Reading an Antibody Interface on a ParE-like Toxin, One Substitution at a Time

The surface this binder covers is a patch where helices meet loops. Most of it is greasy, with a tryptophan, leucines, an isoleucine and methionines, and polar and charged side chains are scattered among them. It belongs to a ParE-like toxin domain-containing protein from a type II bacterial toxin-antitoxin system, and the sequence shown may be only one domain of it. The binder is an antibody Fv, a heavy-chain and a light-chain variable domain. Every structure and every outcome below comes from a model's prediction; nothing here was measured at the bench.

Target: MIWAPVVTPLFHRRKKKASRSLQEAIDAAVRMILADPLIGTPKVGVLKGVRVFKFTHQELEYLVAYRLEIQKRLIRLLAVGPHENFYRDLQRRTTAG
Starting design: VH: EVQLVESGGGLVQPGGSLRLSCAASGFTLSDYFMSWVRQAPGKGLEWVSVILLDGSADYADSVKGRFTISRHNSKNTLYLQMNSLRAEDTAVYYCARPGAGNNVWGQGTTVTVSS VL: DIVMTQSPSFLSASVGDRVTITCRASQGYLYLPVAWYQQKPGKAPKLLIYANSNLQSGVPSRFSGSGSGTEFTLTISSLQPEDFATYYCQQSSYSSPPTFGQGTKLEIK

Predicted starting complex, target first:
């Protein structure tokens, strides 16, 4: 059974604002996550259940945050962006609900 | 050091049962998908079963209803309970941690089902 | 289930040759992750390629993978004596039965 991606509105907006070359890099990162759902580093505390995958594009580091919905075989893509302030912004959005 | 060590293989008569164990070290087994893969003598690799993070399991059609994958988290050990064994279940059984490929495999344990 | 069919089943080649092994999936998906394994006699399989084209850490760069849809390939650009082994493809999504191809035995002349 193949994992399917589901995007949040935040992930969609961040990807849409990215350059075409960064959009292609994000797509490649998503394909790696779909091939290996556990590739991202699991987070703790208020971000428990969130995994984060890091990739490099044009010498900058970017992060993809996601959750596994195991029963449905879904990868819920939560956010993508540069490393700076990424966790703070993600944490605020997940706890604010 | 990440390591997987299988045990519990042996000779058993058709219709018998065996329980295989796979002791994991260097990582927490319940944080990963874990699988069993077997290889009959002179044959290719055959996926047998997987256990997911939530404890749900899936099986190859050839073993459904006869085999049960499970884990004991405090012992950091994976199990394969094999019931109603048949001659065609004769194989080396590997425990594997899938992920960025199946790059952690045990050395295997041999099960022989013979009269 | 997705059936993975490898070709050829047996291959004989010389040191320095370029070798290609093909794996075909019974169903086409927009994205089907495929892994490639090497197995030597009496040893557990060793991962070479994951997610179609990604080289596993510590694997020599002469190994490469490609493919999409229903057809996937493993290529060895310049065959070495240590590459004598059996090679397996695997549909590597662990949300479904991750079936293997039947294997390709590579002998070096």
């Amino acid at each position: 059974m193949i994992w399917a991606p589901v995007v949040t509105p935040l992930f969609h907006r961040r990807k849409k604002k990215a350059s075409r070359s960064l959009q292609e890099a994000i797509d490649a990162a998503v394909r790696m996550i779909l091939a290996d759902p556990l590739i991202g580093t699991p987070k703790v505390g208020v971000l428990k259940g969130v995994r984060v995958f890091k990739f490099t594009h044009q010498e900058l580091e970017y992060l993809v945050a996601y959750r596994l919905e195991i029963q449905k075989r879904l990868i819920r893509l939560l956010a993508v962006g540069p490393h700076e302030n990424f966790y703070r912004d993600l944490q605020r959005r997940t706890t604010a609900g | 050091e990440v390591q997987l060590v299988e045990s519990g293989g042996g000779l058993v008569q058709p219709g018998g049962s065996l329980r295989l164990s796979c002791a994991a070290s260097g990582f927490t087994l319940s944080d990963y998908f874990m699988s069993w893969v077997r290889q009959a003598p002179g044959k290719g690799l055959e996926w047998v079963s997987v256990i997911l993070l939530d404890g749900s399991a899936d099986y190859a059609d050839s073993v459904k209803g006869r085999f049960t994958i499970s884990r004991h988290n405090s012992k950091n050990t994976l199990y394969l309970q094999m019931n109603s064994l048949r001659a065609e279940d004769t194989a080396v059984y590997y425990c594997a941690r899938p992920g960025a490929g199946n790059n952690v495999w045990g050395q295997g344990t041999t099960v022989t089902v013979s009269s | 289930d997705i059936v993975m069919t490898q070709s050829p089943s047996f291959l004989s080649a010389s040191v320095g040759d370029r070798v290609t092994i093909t794996c075909r999936a019974s169903q086409g998906y927009l994205y089907l992750p495929v892994a490639w394994y090497q197995q030597k006699p009496g040893k557990a399989p060793k991962l070479l390629i994951y997610a179609n084209s990604n080289l596993q850490s510590g694997v020599p760069s002469r190994f490469s993978g490609s493919g999409s849809g229903t057809e996937f390939t493993l290529t060895i650009s310049s065959l070495q004596p240590e590459d004598f082994a059996t090679y397996y493809c695997q549909q590597s999504s662990y949300s479904s039965p991750p079936t293997f191809g039947q294997g390709t035995k590579l002998e070096i002349k």

Residues are numbered straight along each chain as shown, not by an antibody numbering scheme. In the starting design, heavy-chain F33 sits against target W3, P37 and L38, while heavy-chain L52 and L53 cover target I70. Heavy-chain D54 hydrogen-bonds to target Q71. The light chain lies over target M1, I2 and the helix carrying R31, L34 and A35. Each mutant below is compared with the parent, meaning the best design so far.

What happens if a CDR-H1 aromatic is trimmed to a small aliphatic, heavy-chain F33V?

Result: The mutant is predicted to bind much more weakly, and the parent stays. F33 packs against target W3, P37 and L38; with V33 the model finds no reliable pose. Valine is still greasy but smaller and not aromatic, so it probably fills this pocket poorly.

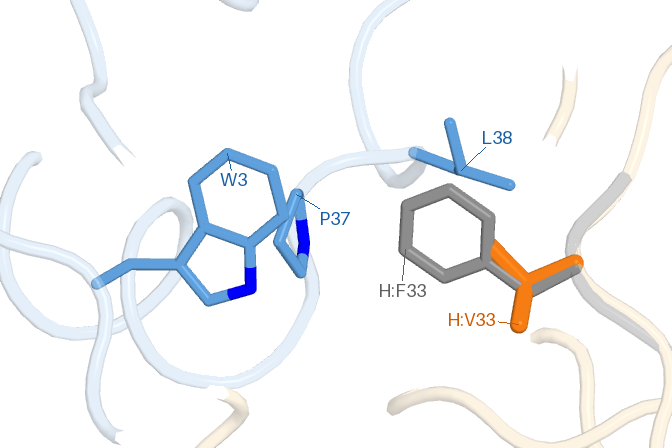
Close-up of heavy-chain F33V, with the old side chain gray, the new one orange and target residues W3, P37 and L38 blue. The close-ups each come from a single predicted structure, whose polar contacts are dashed; the text follows the consensus of the predictions, so the two can differ.

How does the parent respond to four substitutions at once, heavy-chain D54L + heavy-chain G99H + light-chain S93Y + light-chain S95L?

Result: The predicted effect is strongly negative, so the parent is kept. D54, in CDR-H2, packs on target I70 and hydrogen-bonds to Q71. S95, in CDR-L3, touches M1 and shares a backbone hydrogen bond with it. G99 (CDR-H3) and S93 (CDR-L3) make only passing contact. No trustworthy pose emerges for the mutant. Leucine cannot replace the aspartate's hydrogen bond, which may contribute, but the four changes cannot be separated.

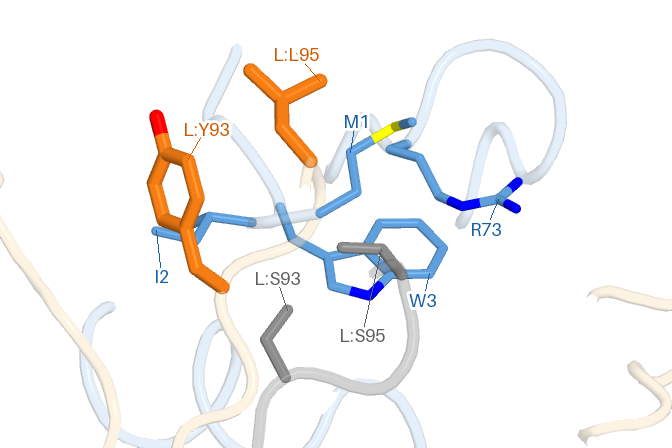
Close-up of light-chain S95L and S93Y, with target residues M1, I2, W3 and R73.

Would a mix of larger, more polar and smaller side chains suit the site, as in heavy-chain L52F + heavy-chain S56N + heavy-chain D58H + light-chain S92G?

Result: This mutant is predicted to bind far more weakly, and the parent is unchanged. In the parent, L52 in CDR-H2 packs on target I70, S56 grazes I70 and Q71, D58 has no lasting contact, and S92 in CDR-L3 only skims A35. The mutant's pose is too uncertain to read. Phenylalanine's extra bulk beside I70 is one possible cause among four.

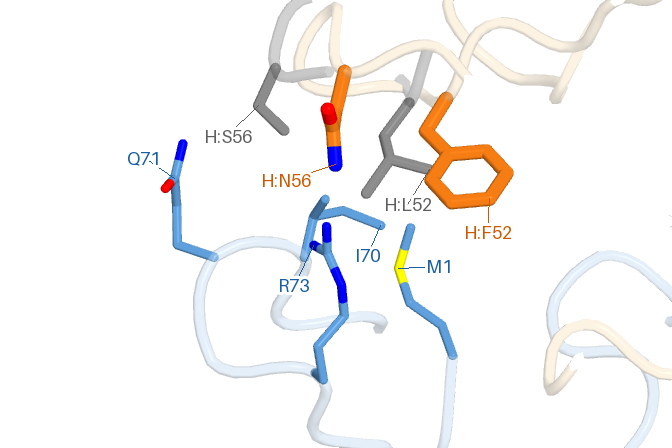
Close-up of heavy-chain L52F and S56N, with target residues M1, I70, Q71 and R73.

Can an aromatic help at a CDR-L2 position, light-chain Q56Y?

Result: The predicted effect is positive, and this mutant becomes the parent. Neither Q56 nor Y56 holds a steady contact with the target. The one listed gain is elsewhere, a hydrogen bond from the backbone of heavy-chain G101 to target D36. The contacts do not show how Y56 would bring that about.

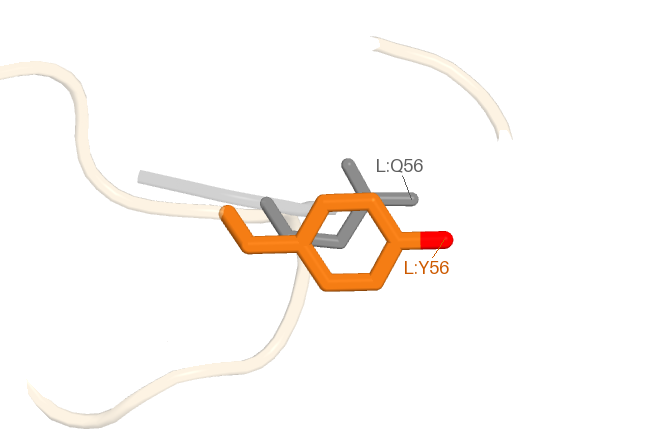
Close-up of light-chain Q56Y, with no target residue close enough to be drawn.

Is a greasy side chain without a ring enough in CDR-H1, heavy-chain Y32L?

Result: No; binding is predicted to be much weaker, and the parent stays. Y32 packs on target L38, and with L32 the model reaches no dependable pose. Leucine can still meet a greasy neighbor, so the loss hints that tyrosine's ring or its polar hydroxyl matters here.

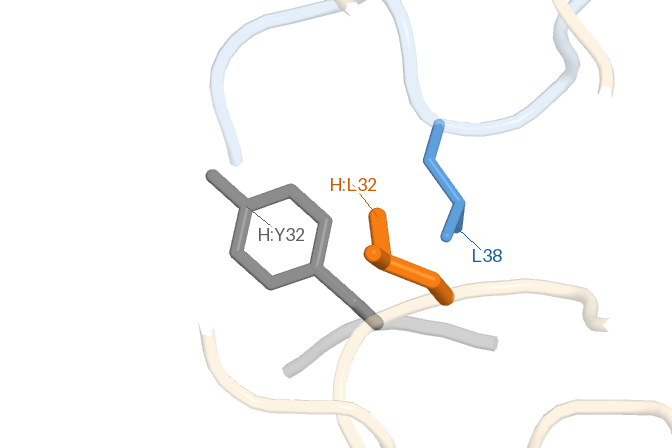
Close-up of heavy-chain Y32L, with target residue L38.

What about heavy-chain L53D + heavy-chain S56N + heavy-chain D58Q + heavy-chain G101P, three substitutions in CDR-H2 and one in CDR-H3?

Result: The mutant falls far behind in predicted binding, leaving the parent in place. L53 packs on target L38 and I70, S56 lightly touches Q71, D58 has no steady partner, and G101's backbone hydrogen-bonds to D36. None of this can be traced in the mutant, whose pose is unreliable. A negative charge set against two greasy residues is a likely problem, though not one that can be isolated here.

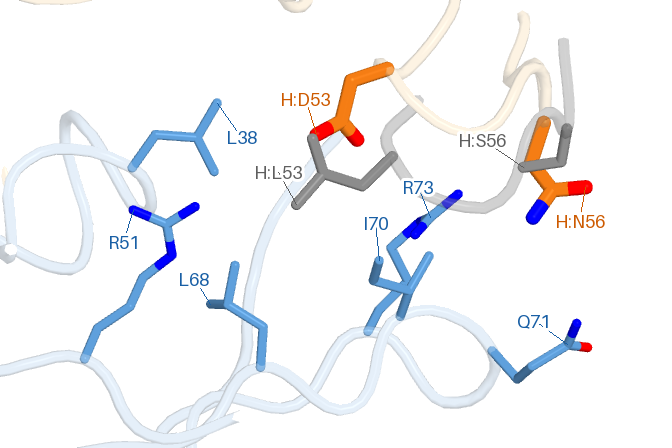
Close-up of heavy-chain L53D and S56N, with target residues L38, R51, L68, I70, Q71 and R73.

Does a large ring work in place of a compact CDR-L1 proline, light-chain P33F?

Result: The prediction shows no clear change, so the parent is kept. P33 packs on target A35, and F33 reaches L34 as well. The whole pose shifts: heavy-chain L52, S56 and D58 now engage target R73, D58 through a salt bridge. In exchange, heavy-chain Y32 lets go of L38, heavy-chain A100 leaves D36, and light-chain Y31 loses its hydrogen bond to the backbone of R31. Gains and losses may roughly cancel.

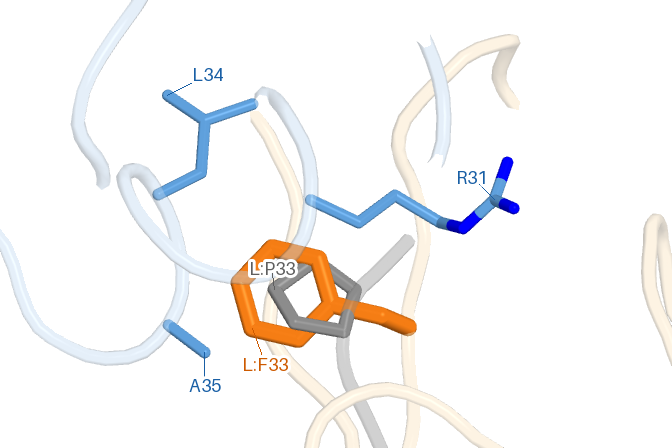
Close-up of light-chain P33F, with target residues R31, L34 and A35.

Does the negative charge matter at another CDR-H1 position, heavy-chain D31Q?

Result: Predicted binding is about the same, and the parent carries on. D31 only brushes target L38 and R51; Q31 brushes L38 alone, and light-chain S93 loses its packing on I2. With so little contact to begin with, a small effect is unsurprising.

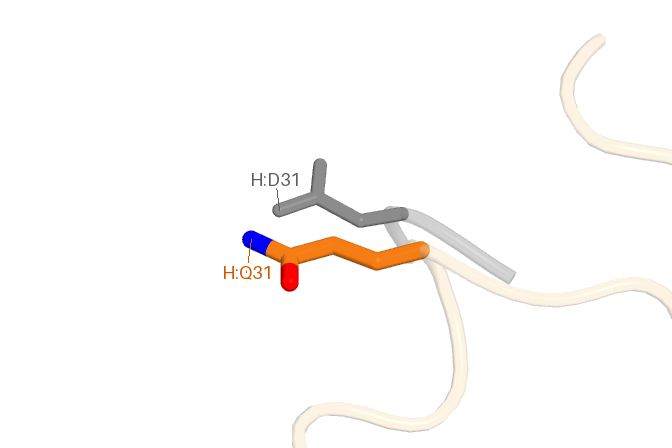
Close-up of heavy-chain D31Q, with no target residue close enough to be drawn.

Could a large aromatic replace an acid in CDR-H2, heavy-chain D54F?

Result: The predicted effect is strongly negative, and the parent remains. D54 hydrogen-bonds to target Q71; F54 yields no pose worth trusting. Phenylalanine's side chain cannot hydrogen-bond as aspartate's does, which plausibly explains the loss.

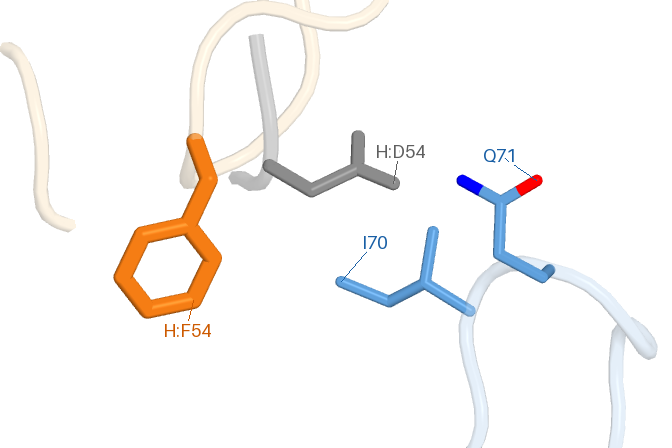
Close-up of heavy-chain D54F, with target residues I70 and Q71.

Is there room for a bigger greasy side chain in CDR-L2, light-chain A51L?

Result: The mutant is predicted to bind much more weakly, so the parent holds. A51 rests only lightly near target A35, and L51 leaves the model without a settled pose. The likeliest reading is crowding, since leucine is much larger than alanine.

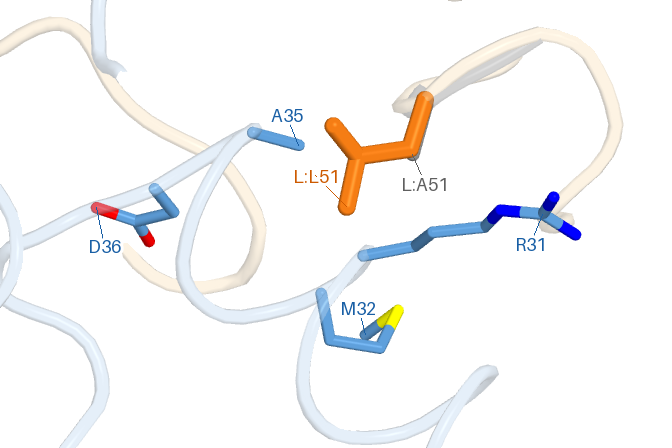
Close-up of light-chain A51L, with target residues R31, M32, A35 and D36.

How does a positive charge fare in CDR-H2, heavy-chain L53K?

Result: Poorly, with far weaker predicted binding; the parent is retained. L53 packs on target L38 and I70, and K53 gives no readable pose. This time position 53 changes alone, and a charged side chain is probably a bad match for those greasy neighbors.

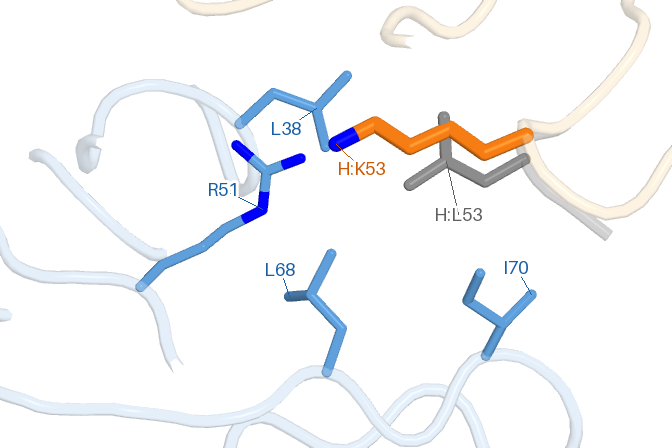
Close-up of heavy-chain L53K, with target residues L38, R51, L68 and I70.

If the CDR-H1 tyrosine becomes a different aromatic, heavy-chain Y32W, does the site accept it?

Result: The mutant is predicted to bind more weakly, though the drop is smaller than with Y32L. The parent stays. Y32's packing on target L38 cannot be followed into the mutant, whose pose is uncertain. Tryptophan keeps a ring but is bulkier, so aromaticity may help without being sufficient.

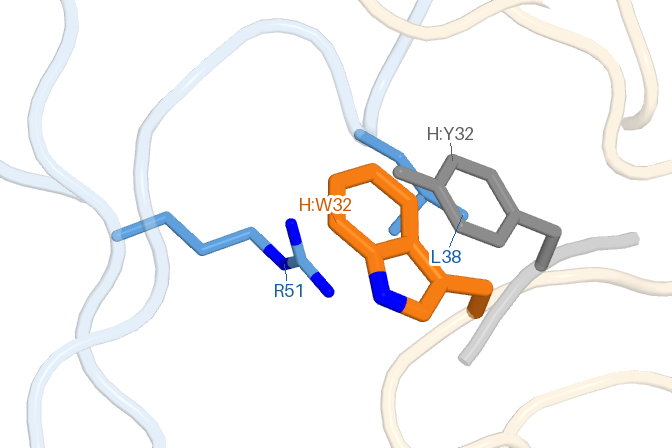
Close-up of heavy-chain Y32W, with target residues L38 and R51.

What comes of heavy-chain L53A + heavy-chain D54E + light-chain Y29R + light-chain S92Y, spread across CDR-H2, CDR-L1 and CDR-L3?

Result: The predicted effect is strongly negative, and the parent is unchanged. L53 packs on target L38 and I70, and D54 hydrogen-bonds to Q71. Y29 and S92 make only light contact, with M1 and A35. The mutant has no reliable pose. Alanine offers less greasy surface than leucine, a possible factor, but the substitutions cannot be told apart.

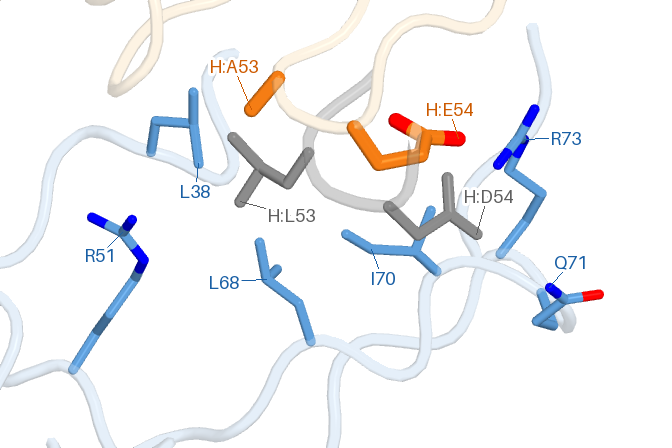
Close-up of heavy-chain D54E and L53A, with target residues L38, R51, L68, I70, Q71 and R73.

Does the shape of the greasy side chain matter in CDR-L2, light-chain A51I?

Result: Binding is again predicted to be much weaker, and the parent stays. A51 sits lightly by target A35, and I51 produces no dependable pose. Isoleucine branches differently from leucine but is similarly large, which fits the idea that size is the difficulty.

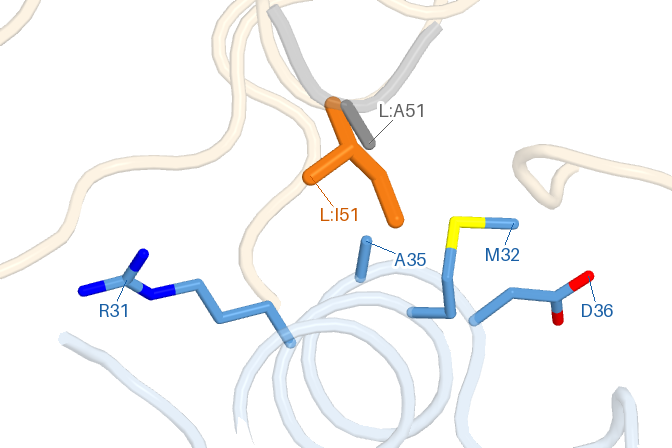
Close-up of light-chain A51I, with target residues R31, M32, A35 and D36.

What if a greasy CDR-L1 residue becomes a positively charged one, light-chain L30K?

Result: The mutant is predicted to bind far more tightly and becomes the parent. L30 has no steady contact. K30's backbone hydrogen-bonds to target R31, while its side chain lies near K15, a like charge that should not help by itself. Elsewhere, heavy-chain L52 packs on R73, heavy-chain D58 forms a salt bridge with R73, and light-chain Y31 hydrogen-bonds to K15. Heavy-chain Y32's contact with L38, heavy-chain A100's packing on D36 and Y31's bond to the R31 backbone are lost. The salt bridge may help, but P33F gained it too without a clear benefit, so the size of this gain is not fully explained.

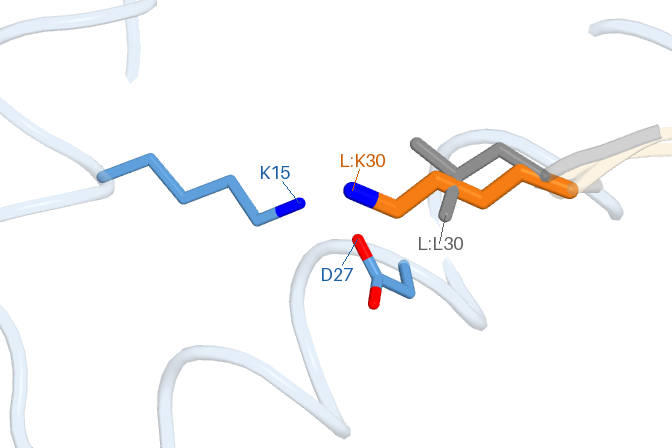
Close-up of light-chain L30K, with target residues K15 and D27.

Can an aromatic take over from the acid in CDR-H2, heavy-chain D58Y?

Result: No; predicted binding is much weaker, and the parent is kept. D58 now forms a salt bridge with target R73, and Y58 gives no trustworthy pose. Tyrosine lacks the negative charge that pairs with arginine, a likely reason for the loss.

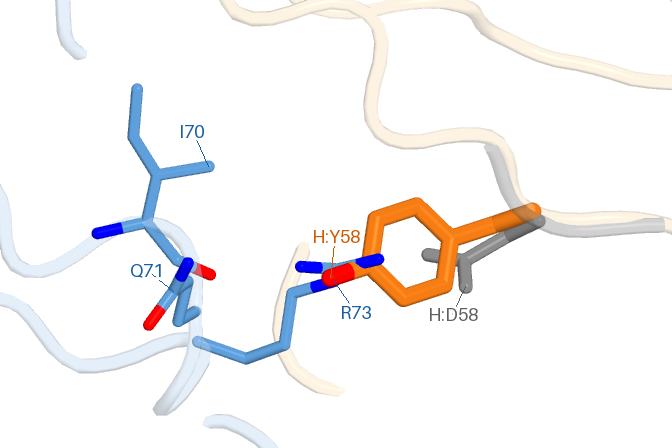
Close-up of heavy-chain D58Y, with target residues I70, Q71 and R73.

How do four modest changes combine, heavy-chain A57S + heavy-chain G101V + light-chain L32M + light-chain S95G?

Result: The predicted effect is positive, and the mutant becomes the parent. S57, in CDR-H2, adds a backbone hydrogen bond to target R73. In CDR-H3, V101 gives up G101's backbone bond to D36 but packs on I39, a greasy match that may help. M32, in CDR-L1, only grazes R31, as L32 did, and G95, in CDR-L3, loses S95's packing on W3. Heavy-chain A100 also packs on D36, and light-chain Y94 on A4. No single substitution can claim the gain.

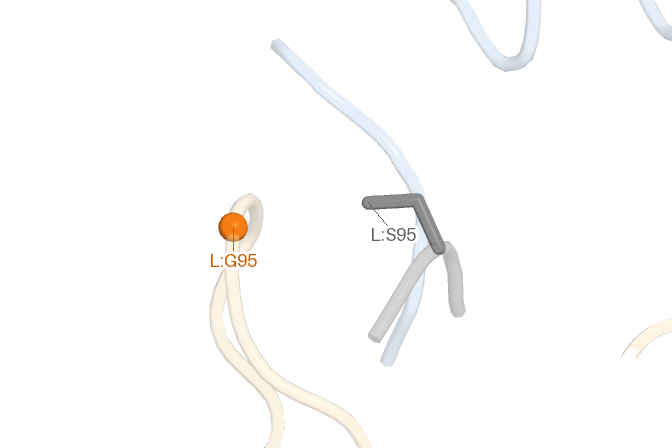
Close-up of light-chain S95G, with no target residue close enough to be drawn.

This last mutant is the best design overall, predicted to bind far more tightly than the starting design. It carries light-chain Q56Y, L30K, L32M and S95G with heavy-chain A57S and G101V.

Final design: VH: EVQLVESGGGLVQPGGSLRLSCAASGFTLSDYFMSWVRQAPGKGLEWVSVILLDGSSDYADSVKGRFTISRHNSKNTLYLQMNSLRAEDTAVYYCARPGAVNNVWGQGTTVTVSS VL: DIVMTQSPSFLSASVGDRVTITCRASQGYKYMPVAWYQQKPGKAPKLLIYANSNLYSGVPSRFSGSGSGTEFTLTISSLQPEDFATYYCQQSSYGSPPTFGQGTKLEIK

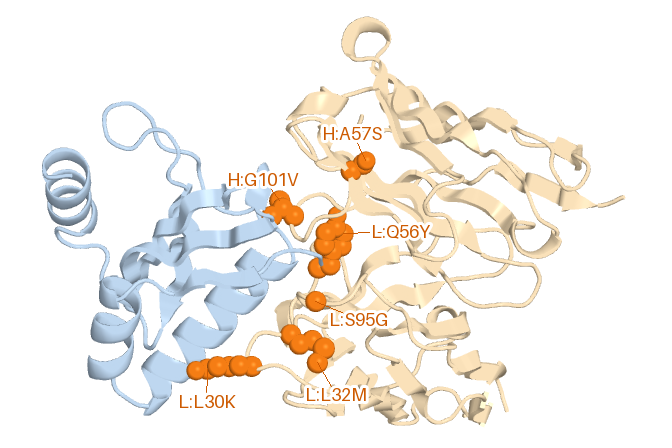
The whole final complex, with the target pale blue, the binder pale orange and the side chains that differ from the start shown as orange spheres.

What does this target want from a binder? The predictions favor a greasy heavy-chain core: F33 against target W3, P37 and L38, and leucines at 52 and 53 over I70, with L53 also meeting L38. Shrinking F33 or charging L53 is best avoided; the evidence on L52 comes only from a combined mutant. Beside that core, they favor acids: D54 for Q71 and D58 for R73. Aromatic replacements fare badly at both. At heavy-chain 32, tyrosine is preferred to leucine or tryptophan, although both were tried before L30K, and its contact with L38 is absent from the final interface.

On the light chain, position 51 needs a small side chain, since leucine and isoleucine both fail in the predictions. Lysine at 30 is strongly favored and tyrosine at 56 is favored, though contacts explain neither fully. Y31 is worth keeping for its bonds to target K15 and D27, but it was never varied. Light-chain P33 and heavy-chain D31 each tolerated the one change tried. The benefit of S57, V101, M32 and G95 belongs to the group until they are tested separately.